# Editing a helical minibinder against gluconokinase

The binder covers a mixed surface of gluconokinase from Sordariomycetidae. Helices and loops of the target together present aromatic and aliphatic side chains, interspersed with acidic, basic and neutral polar groups. The binder is an 88-residue minibinder that meets this surface mainly through its second helix.

Target sequence: MADKADTADSHQGGAPTAHRWIWFVTGPTACGKTTVAKQLAEELKMTYLEGDDFHPKSNVDKMSRGEPLVDSDRWDWLRALRDRELVKPPGKPTDNLVVTCSALKRHYRDVLREGSTDEPGLRIRFVYLEAPESVLVRRAAARKGHFAGSNLVHSQFMDLEPPEEDEDDVVRIDVDRSPDEVQKDVVSRIGEIMGRDNP

Starting binder sequence: MSEELRELFRQEAEVEAEIREKSAQIKRLEAQLAEVKAKIKNSSSKKKKAEYEKLYDQLQFTKFQLQSILEAALNKHEEIADQIEALQ

Modelled complex:
């Protein structure tokens, strides 16, 4: 079977001290999270997940009732995302993931980092997509032209805590460039990191 | 107007209502976060301060989740808008 042969040849980098990778592609709305995540998944052979669609029904129901989410709800969400409980083809999650998620505050990134707490072979990393607020406001307005997208960008920039100096698990990508420049940069940098850590 | 286009406009109205609802929920959460933050600052009791800090953490995560749902709704709106444009 060609897939088995290709997996044996190309996946040898994952067999030894293999780390399972989850890359969160983060940034404000309109920064291109989905485009970058799909590019990474295609070029680096990872599974793409749209994180914004990935919410346990119980958490959605609680939020609809105006109830705050508590620690167990957070843990349930992290497990559901990490283990792909909401993805139709279940199975042992050994594949590398690239997941879109805004994660604008350091606290949110710290919550996502907790996903590896009981999984020592799991590496959680971040790709932070950045551009000036004015650029993203224009992109959001162009998407809708008459909708609340620009207001969301403003709100998100009020919350925005760019990655700090001690967050050495974050790759910052300037998205105020052509799509081709962004793709080349992100694929190259992420691929190098994954290649270094899987000798 | 075609039936297909009428259905897309109906779906668009539903998504716009969801966007408004989630945006309002986030604004209310922001007000709650500000109130709890003031209580943390003004609390003299270690026990009460810890309780407010925990609530603040829970509200922050709740806001994070609502922002994610809002982002999904905005993406859905864009998809609907693209389909409407393609039919015109």
């Amino acid at each position: 079977m060609a897939d088995k042969a290709d997996t044996a040849d190309s996946h040898q980098g994952g067999a030894p001290t293999a780390h399972r990778w989850i890359w969160f592609v983060t940034g404000p709305t309109a920064c291109g999270k989905t485009t970058v995540a799909k590019q990474l998944a295609e070029e680096l052979k990872m599974t793409y997940l749209e994180g914004d669609d990935f919410h346990p029904k119980s958490n959605v129901d609680k939020m609809s009732r105006g109830e705050p989410l508590v620690d167990s709800d957070r843990w349930d969400w992290l497990r559901a995302l990490r283990d792909r409980e909401l993805v139709k083809p279940p199975g042992k999650p050994t594949d590398n993931l690239v997941v879109t998620c805004s994660a604008l505050k350091r606290h949110y990134r710290d919550v996502l980092r907790e996903g590896s707490t009981d999984e020592p072979g799991l590496r959680i990393r971040f790709v932070y997509l950045e551009a000036p607020e004015s650029v993203l406001v224009r992109r959001a307005a162009a998407r809708k032209g008459h909708f609340a997208g620009s207001n969301l960008v403003h709100s998100q920039f009020m919350d925005l805590e760019p990655p700090e100096e001690d967050e050495d698990d974050v790759v910052r990508i300037d998205v105020d460039r052509s799509p081709d420049e962004v793709q080349k940069d992100v694929v190259s940098r992420i691929g190098e990191i994954m290649g270094r850590d899987n000798p | 107007m075609s039936e297909e286009l009428r259905e897309l406009f109906r779906q668009e109205a539903e998504v716009e209502a969801e966007i408004r609802e989630k945006s309002a929920q986030i604004k209310r959460l922001e007000a709650q976060l500000a109130e709890v933050k003031a209580k943390i600052k003004n609390s003299s009791s270690k026990k009460k301060k810890a309780e407010y800090e925990k609530l603040y953490d829970q509200l922050q995560f709740t806001k994070f989740q609502l922002q994610s749902i809002l982002e999904a709704a905005l993406n859905k709106h864009e998809e609907i808008a693209d389909q409407i444009e393609a039919l015109q």

All structures and effects on binding are computed, not measured, and may be mistaken. Each step edits the current lead, meaning the best design so far, and is compared with it. Edits always refer to binder positions.

## Step 1: Q60A

Q60A leaves computed binding about the same. Binder Q60, in helix 2, makes a backbone hydrogen bond with target Y108, whereas alanine only grazes target K105 and Y108. The glutamine side chain therefore seems dispensable. The starting design remains the current lead.

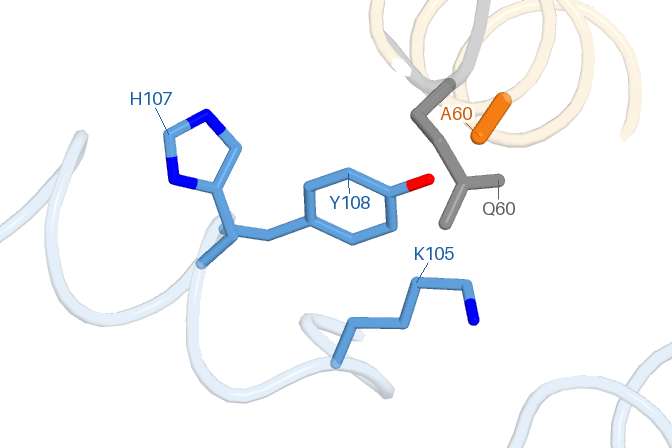
Q60A beside target K105, H107 and Y108, with the old side chain in gray, the new one in orange and target residues in blue. Here and below, any dashes link polar atoms that lie close in one sampled model; the text follows the consensus of the predictions, so the two can differ.

## Step 2: F64M

F64M is predicted to weaken binding. The phenylalanine, in helix 2, nestles among target W77, C101, A103 and Y108, and methionine retains only Y108. Both side chains are hydrophobic, which suggests that this pocket needs the breadth and rigidity of a ring. F64 stays.

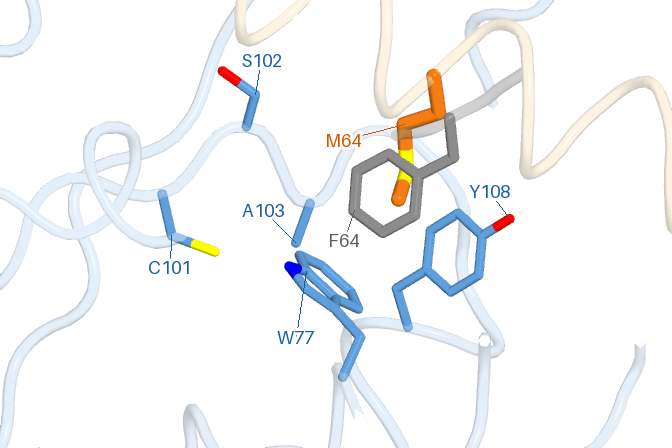
F64M among target W77, C101, A103 and Y108.

## Step 3: D57N + L74Y

With D57N + L74Y, both in helix 2, predicted binding is essentially unchanged. Asparagine rests against target H107 but lacks the aspartate's hydrogen bond to it and salt bridge to target R74. It also removes a like-charge approach to target D71. Tyrosine keeps the leucine's contact with target L152 and adds F147. The effects may be small or may cancel, and neither edit is kept.

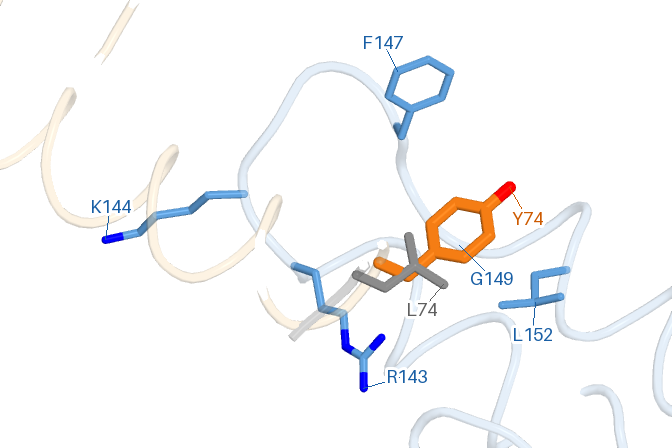
L74Y near target F147, G149 and L152.

## Step 4: L66V + E71K

L66V + E71K is predicted to be harmless but brings no gain. In helix 2, valine preserves the leucine's contact with target M63. Binder E71 hydrogen-bonds to target T29 and pairs with K33, while lying close to the acidic D52. Lysine reverses this arrangement, pairing with target E50 and D52 while approaching K33. The mixed charges here may accommodate either sign. The current lead is unchanged.

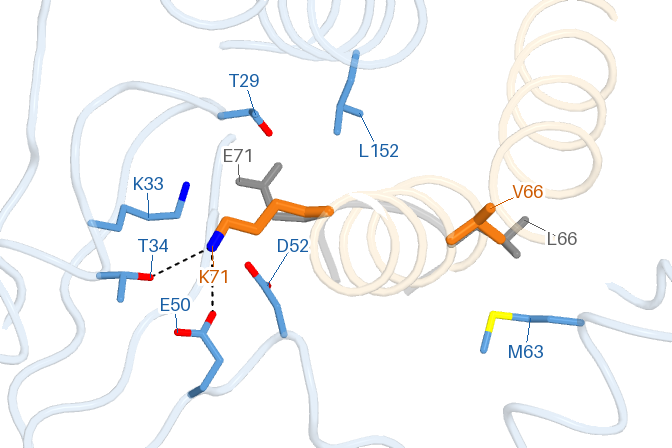
E71K and L66V with target T29, K33, E50, D52 and M63.

## Step 5: I19A + N75Y

I19A + N75Y underperforms in silico. In helix 1, position 19 trades a glancing contact with target A148 for contact with F147. In helix 2, N75 loses its hydrogen bond to target R143, and the tyrosine only brushes target T34 and K38. That loss could contribute, as could removing the isoleucine's bulk, but the edits cannot be judged separately. Both are dropped.

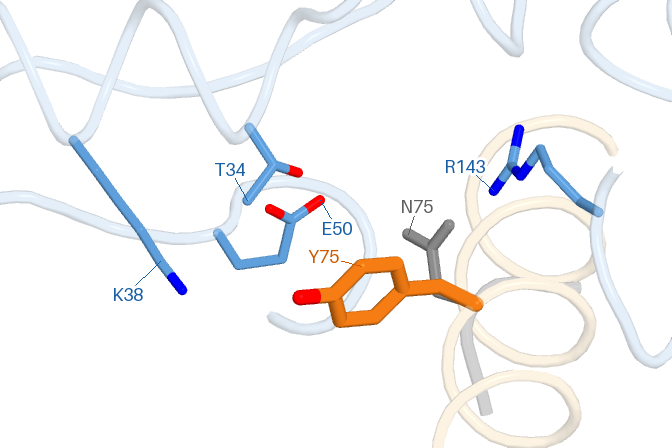
N75Y with target T34, K38, E50 and R143.

## Step 6: L74R

Computed binding goes down with L74R. The leucine lies against target L152, while arginine meets F147 instead. The binder also settles in a different position, and its F64 loses contact with target W77. Since tyrosine is tolerated in the step 3 pair, charge is a likelier problem than size. L74 stays.

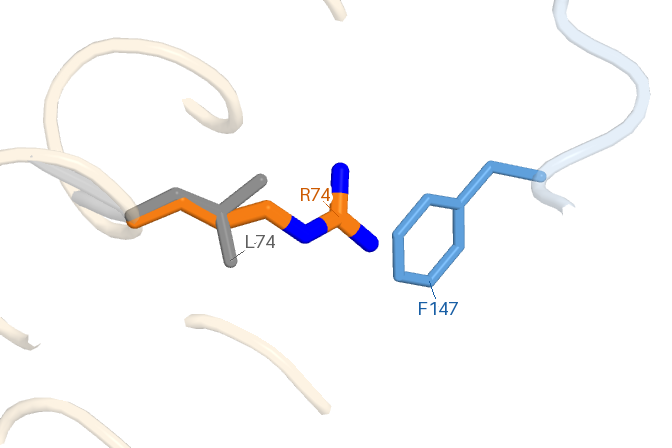
L74R beside target F147, with the old binder superimposed on the new pose.

## Step 7: Q25W

Q25W makes little difference to predicted binding. The helix 1 glutamine scarcely reaches target M63, whereas tryptophan lies across M63, S64 and G66. Losses elsewhere, including the contact of binder F64 with target C101, may offset the added surface. The edit is not carried forward.

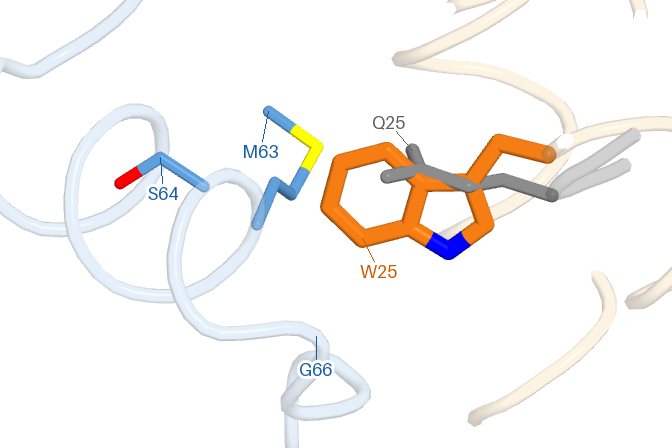
Q25W against target M63, S64 and G66.

## Step 8: E78R

Predicted binding is weaker with E78R. Binder E78, late in helix 2, forms a salt bridge with target R143. Arginine still touches R143 but sets positive charge against positive charge, the likely cause of the decline. The starting design is still the current lead.

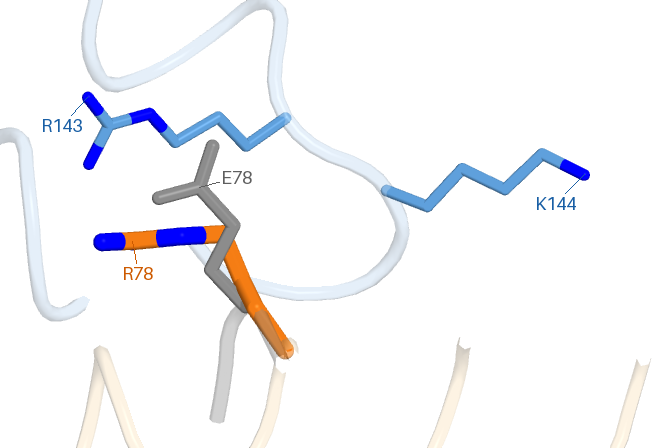
E78R next to target R143 and K144.

## Step 9: Q65M + L70A

Q65M + L70A outperforms the current lead in silico. Binder Q65, in helix 2, hydrogen-bonds to target H55 and W77 amid the nonpolar M63 and L69. Methionine gives up those bonds and fits against target H55, N59, M63 and L69. On the same helix, shortening L70 to alanine loosens its contact with target L152.

A hydrophobic side chain plausibly suits the largely nonpolar surroundings of position 65 better than an amide, which is costly to strip of water. Neither edit is tested alone, however, so the gain belongs to the pair. Both enter the current lead.

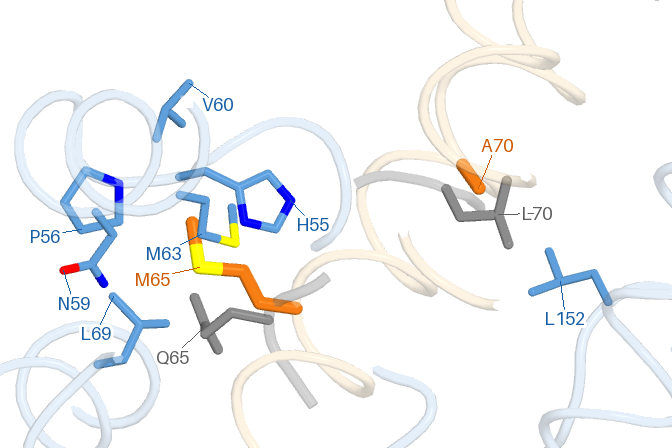
Q65M and L70A with target H55, N59, M63, L69 and L152.

## Step 10: E30M + Q60P

Computed binding goes down sharply with E30M + Q60P. In helix 1, methionine loses the glutamate's hydrogen bond to target S155 and only skims S155 and M158. In the current lead, binder Q60 touches target K105 and hydrogen-bonds to D159, while proline holds no lasting contact. Alanine is tolerated here, so proline's tendency to disrupt helices is a reasonable suspect, although E30M may contribute. Both edits are discarded.

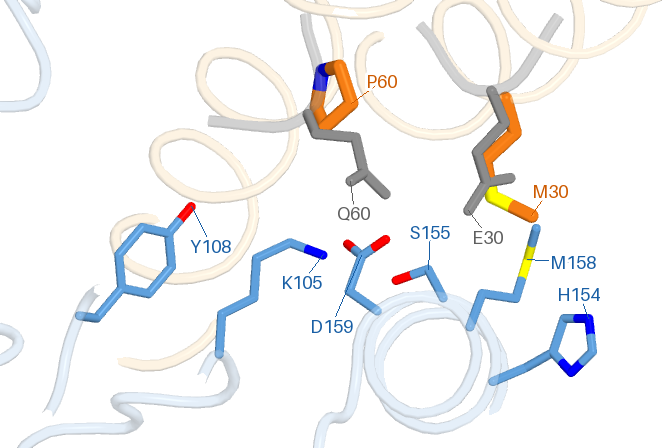
Q60P and E30M with target K105, Y108, S155, M158 and D159.

## Step 11: S23M

S23M is predicted to strengthen binding. The short helix 1 serine hardly reaches target A148, whereas methionine extends to N151 and L152. Covering more of this target helix with a nonpolar side chain probably explains the gain, which comes despite the loss of the hydrogen bond from binder N75 to target R143. S23M joins Q65M + L70A in the current lead.

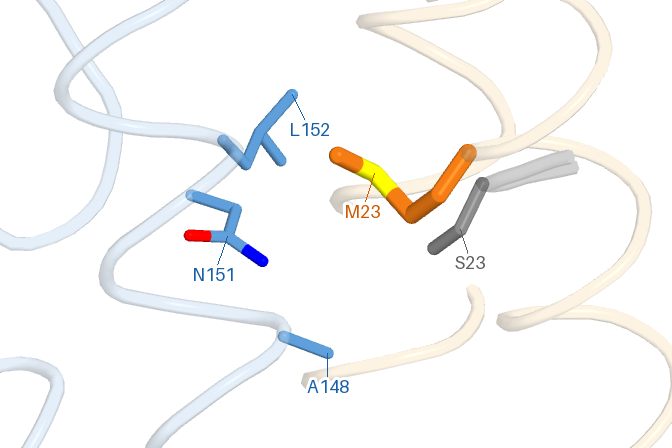
S23M beside target A148, N151 and L152.

## Step 12: S68D

S68D is predicted to be harmful. The helix 2 serine hydrogen-bonds to target D52 and H55, and aspartate bonds instead to the backbone and side chain of target S102. A hydroxyl can donate a hydrogen bond to D52, while a carboxylate would tend to repel it, so a small neutral group appears better suited. S68 stays.

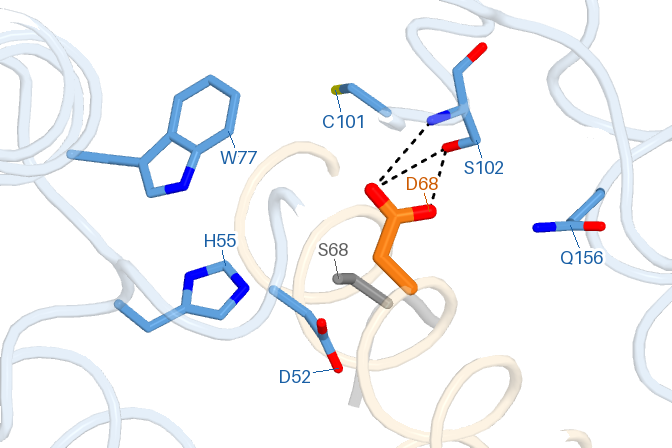
S68D among target D52, H55 and S102.

## Step 13: E30K + E71N

With E30K + E71N, predicted binding is weaker. Lysine keeps the hydrogen bond to target S155 and exchanges contact with M158 for a salt bridge to D159. Asparagine hydrogen-bonds to target S102 and Q156 but loses the glutamate's links to T29 and K33. Binder M23 also parts from target N151. The new bonds apparently fail to repay these losses, though either edit could be responsible. Neither is kept.

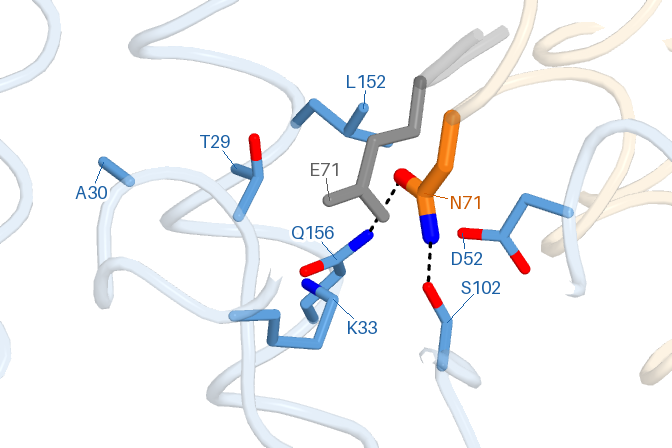
E71N with target T29, K33, D52, S102 and Q156.

## Step 14: K27A + Q60S

K27A + Q60S performs on a par with the current lead in silico. Position 27, in helix 1, has no persistent target contact before or after. Serine at position 60 loses the glutamine's hydrogen bonds with target Y108 and D159 and only grazes K105 and Y108. As in step 1, the glutamine seems to contribute little. The pair is set aside.

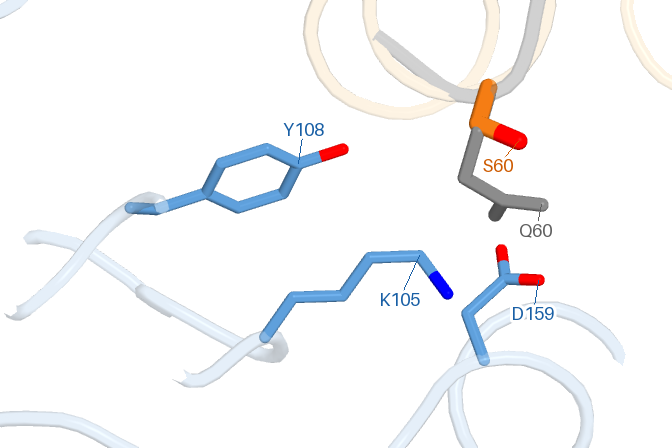
Q60S near target K105, Y108 and D159.

## Step 15: K39L

Computed binding holds steady with K39L. Neither lysine nor leucine at this helix 1 position engages the target consistently, which fits the lack of effect. The edit is not adopted.

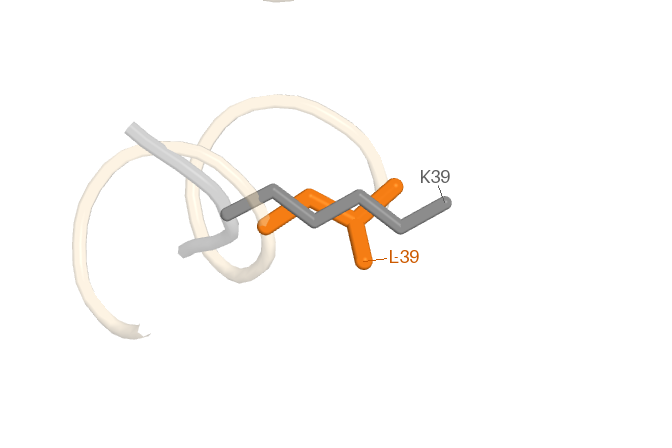
K39L, with no target residue near enough to be drawn.

## Step 16: E18L + Q58E

E18L + Q58E is predicted to be neutral. Position 18, in helix 1, makes no sustained contact in either form. In helix 2, glutamate keeps the glutamine's contact with target V70 but brings negative charge near D71, with no evident net penalty for the pair. The current lead stands.

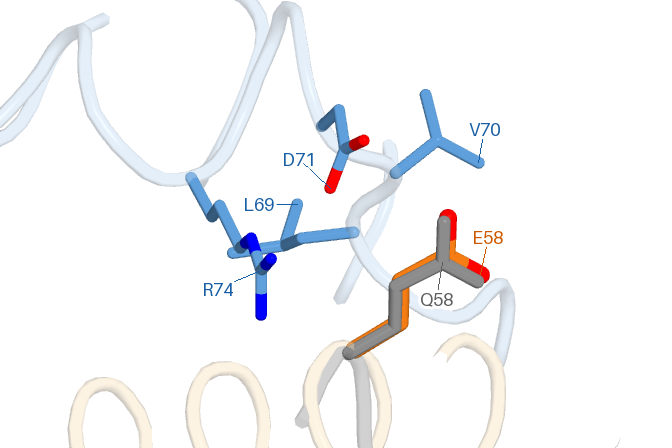
Q58E beside target L69, V70, D71 and R74.

## Step 17: A72G

A72G leaves predicted binding much as it was. The helix 2 alanine sets its methyl group against target D52, and glycine nearly loses that contact, which therefore seems to matter little. A72 is retained.

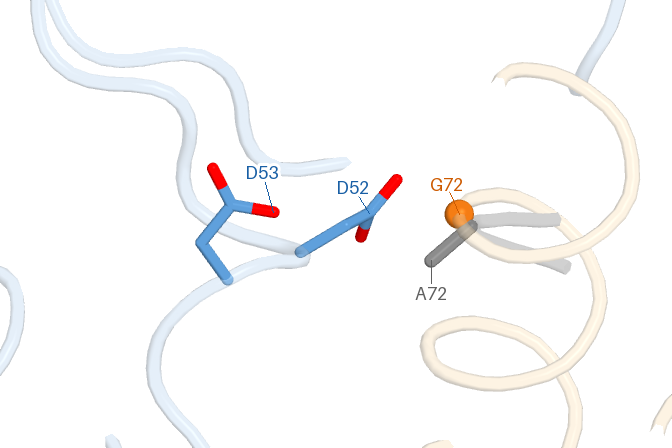
A72G near target D52 and D53.

## The final design

The best design carries S23M + Q65M + L70A. Its predicted binding is far stronger than that of the starting design, and its interface is modelled with confidence.

Final binder sequence: MSEELRELFRQEAEVEAEIREKMAQIKRLEAQLAEVKAKIKNSSSKKKKAEYEKLYDQLQFTKFMLQSIAEAALNKHEEIADQIEALQ

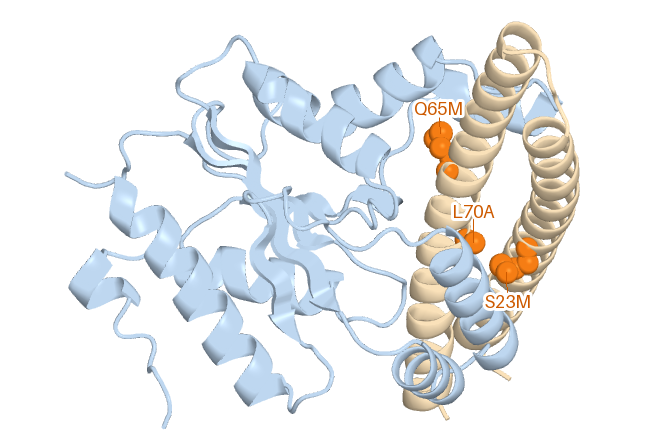
The whole final complex, with the target in pale blue, the binder in pale orange and side chains that differ from the start as orange spheres.

## What this target wants from a binder

The predictions favor a helix with a hydrophobic center. Binder F61, F64 and M65 gather around target W77, with the phenylalanines also meeting Y108 and the methionine reaching H55, M63 and L69. An aromatic ring is preferred to methionine at position 64, and methionine at 65 is favored together with alanine at 70. The case for F61 rests on its contacts alone. A further nonpolar patch forms around target L152, where binder M23 reaches in from helix 1 and position 74 appears to need an uncharged, hydrophobic side chain.

Around these patches, the predictions favor matched polar groups: a small hydroxyl at binder position 68 for target D52 and H55, and an acid at 78 for target R143. Binder E30, E71 and N75 are reasonable to retain, though they are edited only in pairs, and lysine at 71 is tolerated in one of them.

The changes to avoid are arginine at binder position 74 or 78, aspartate at 68 and, probably, proline within the contact helix. The edits tried at positions 18, 25, 27, 39, 58 and 72, like alanine or serine at 60, leave computed binding about level, so gaining or losing a contact does not by itself make a design better or worse.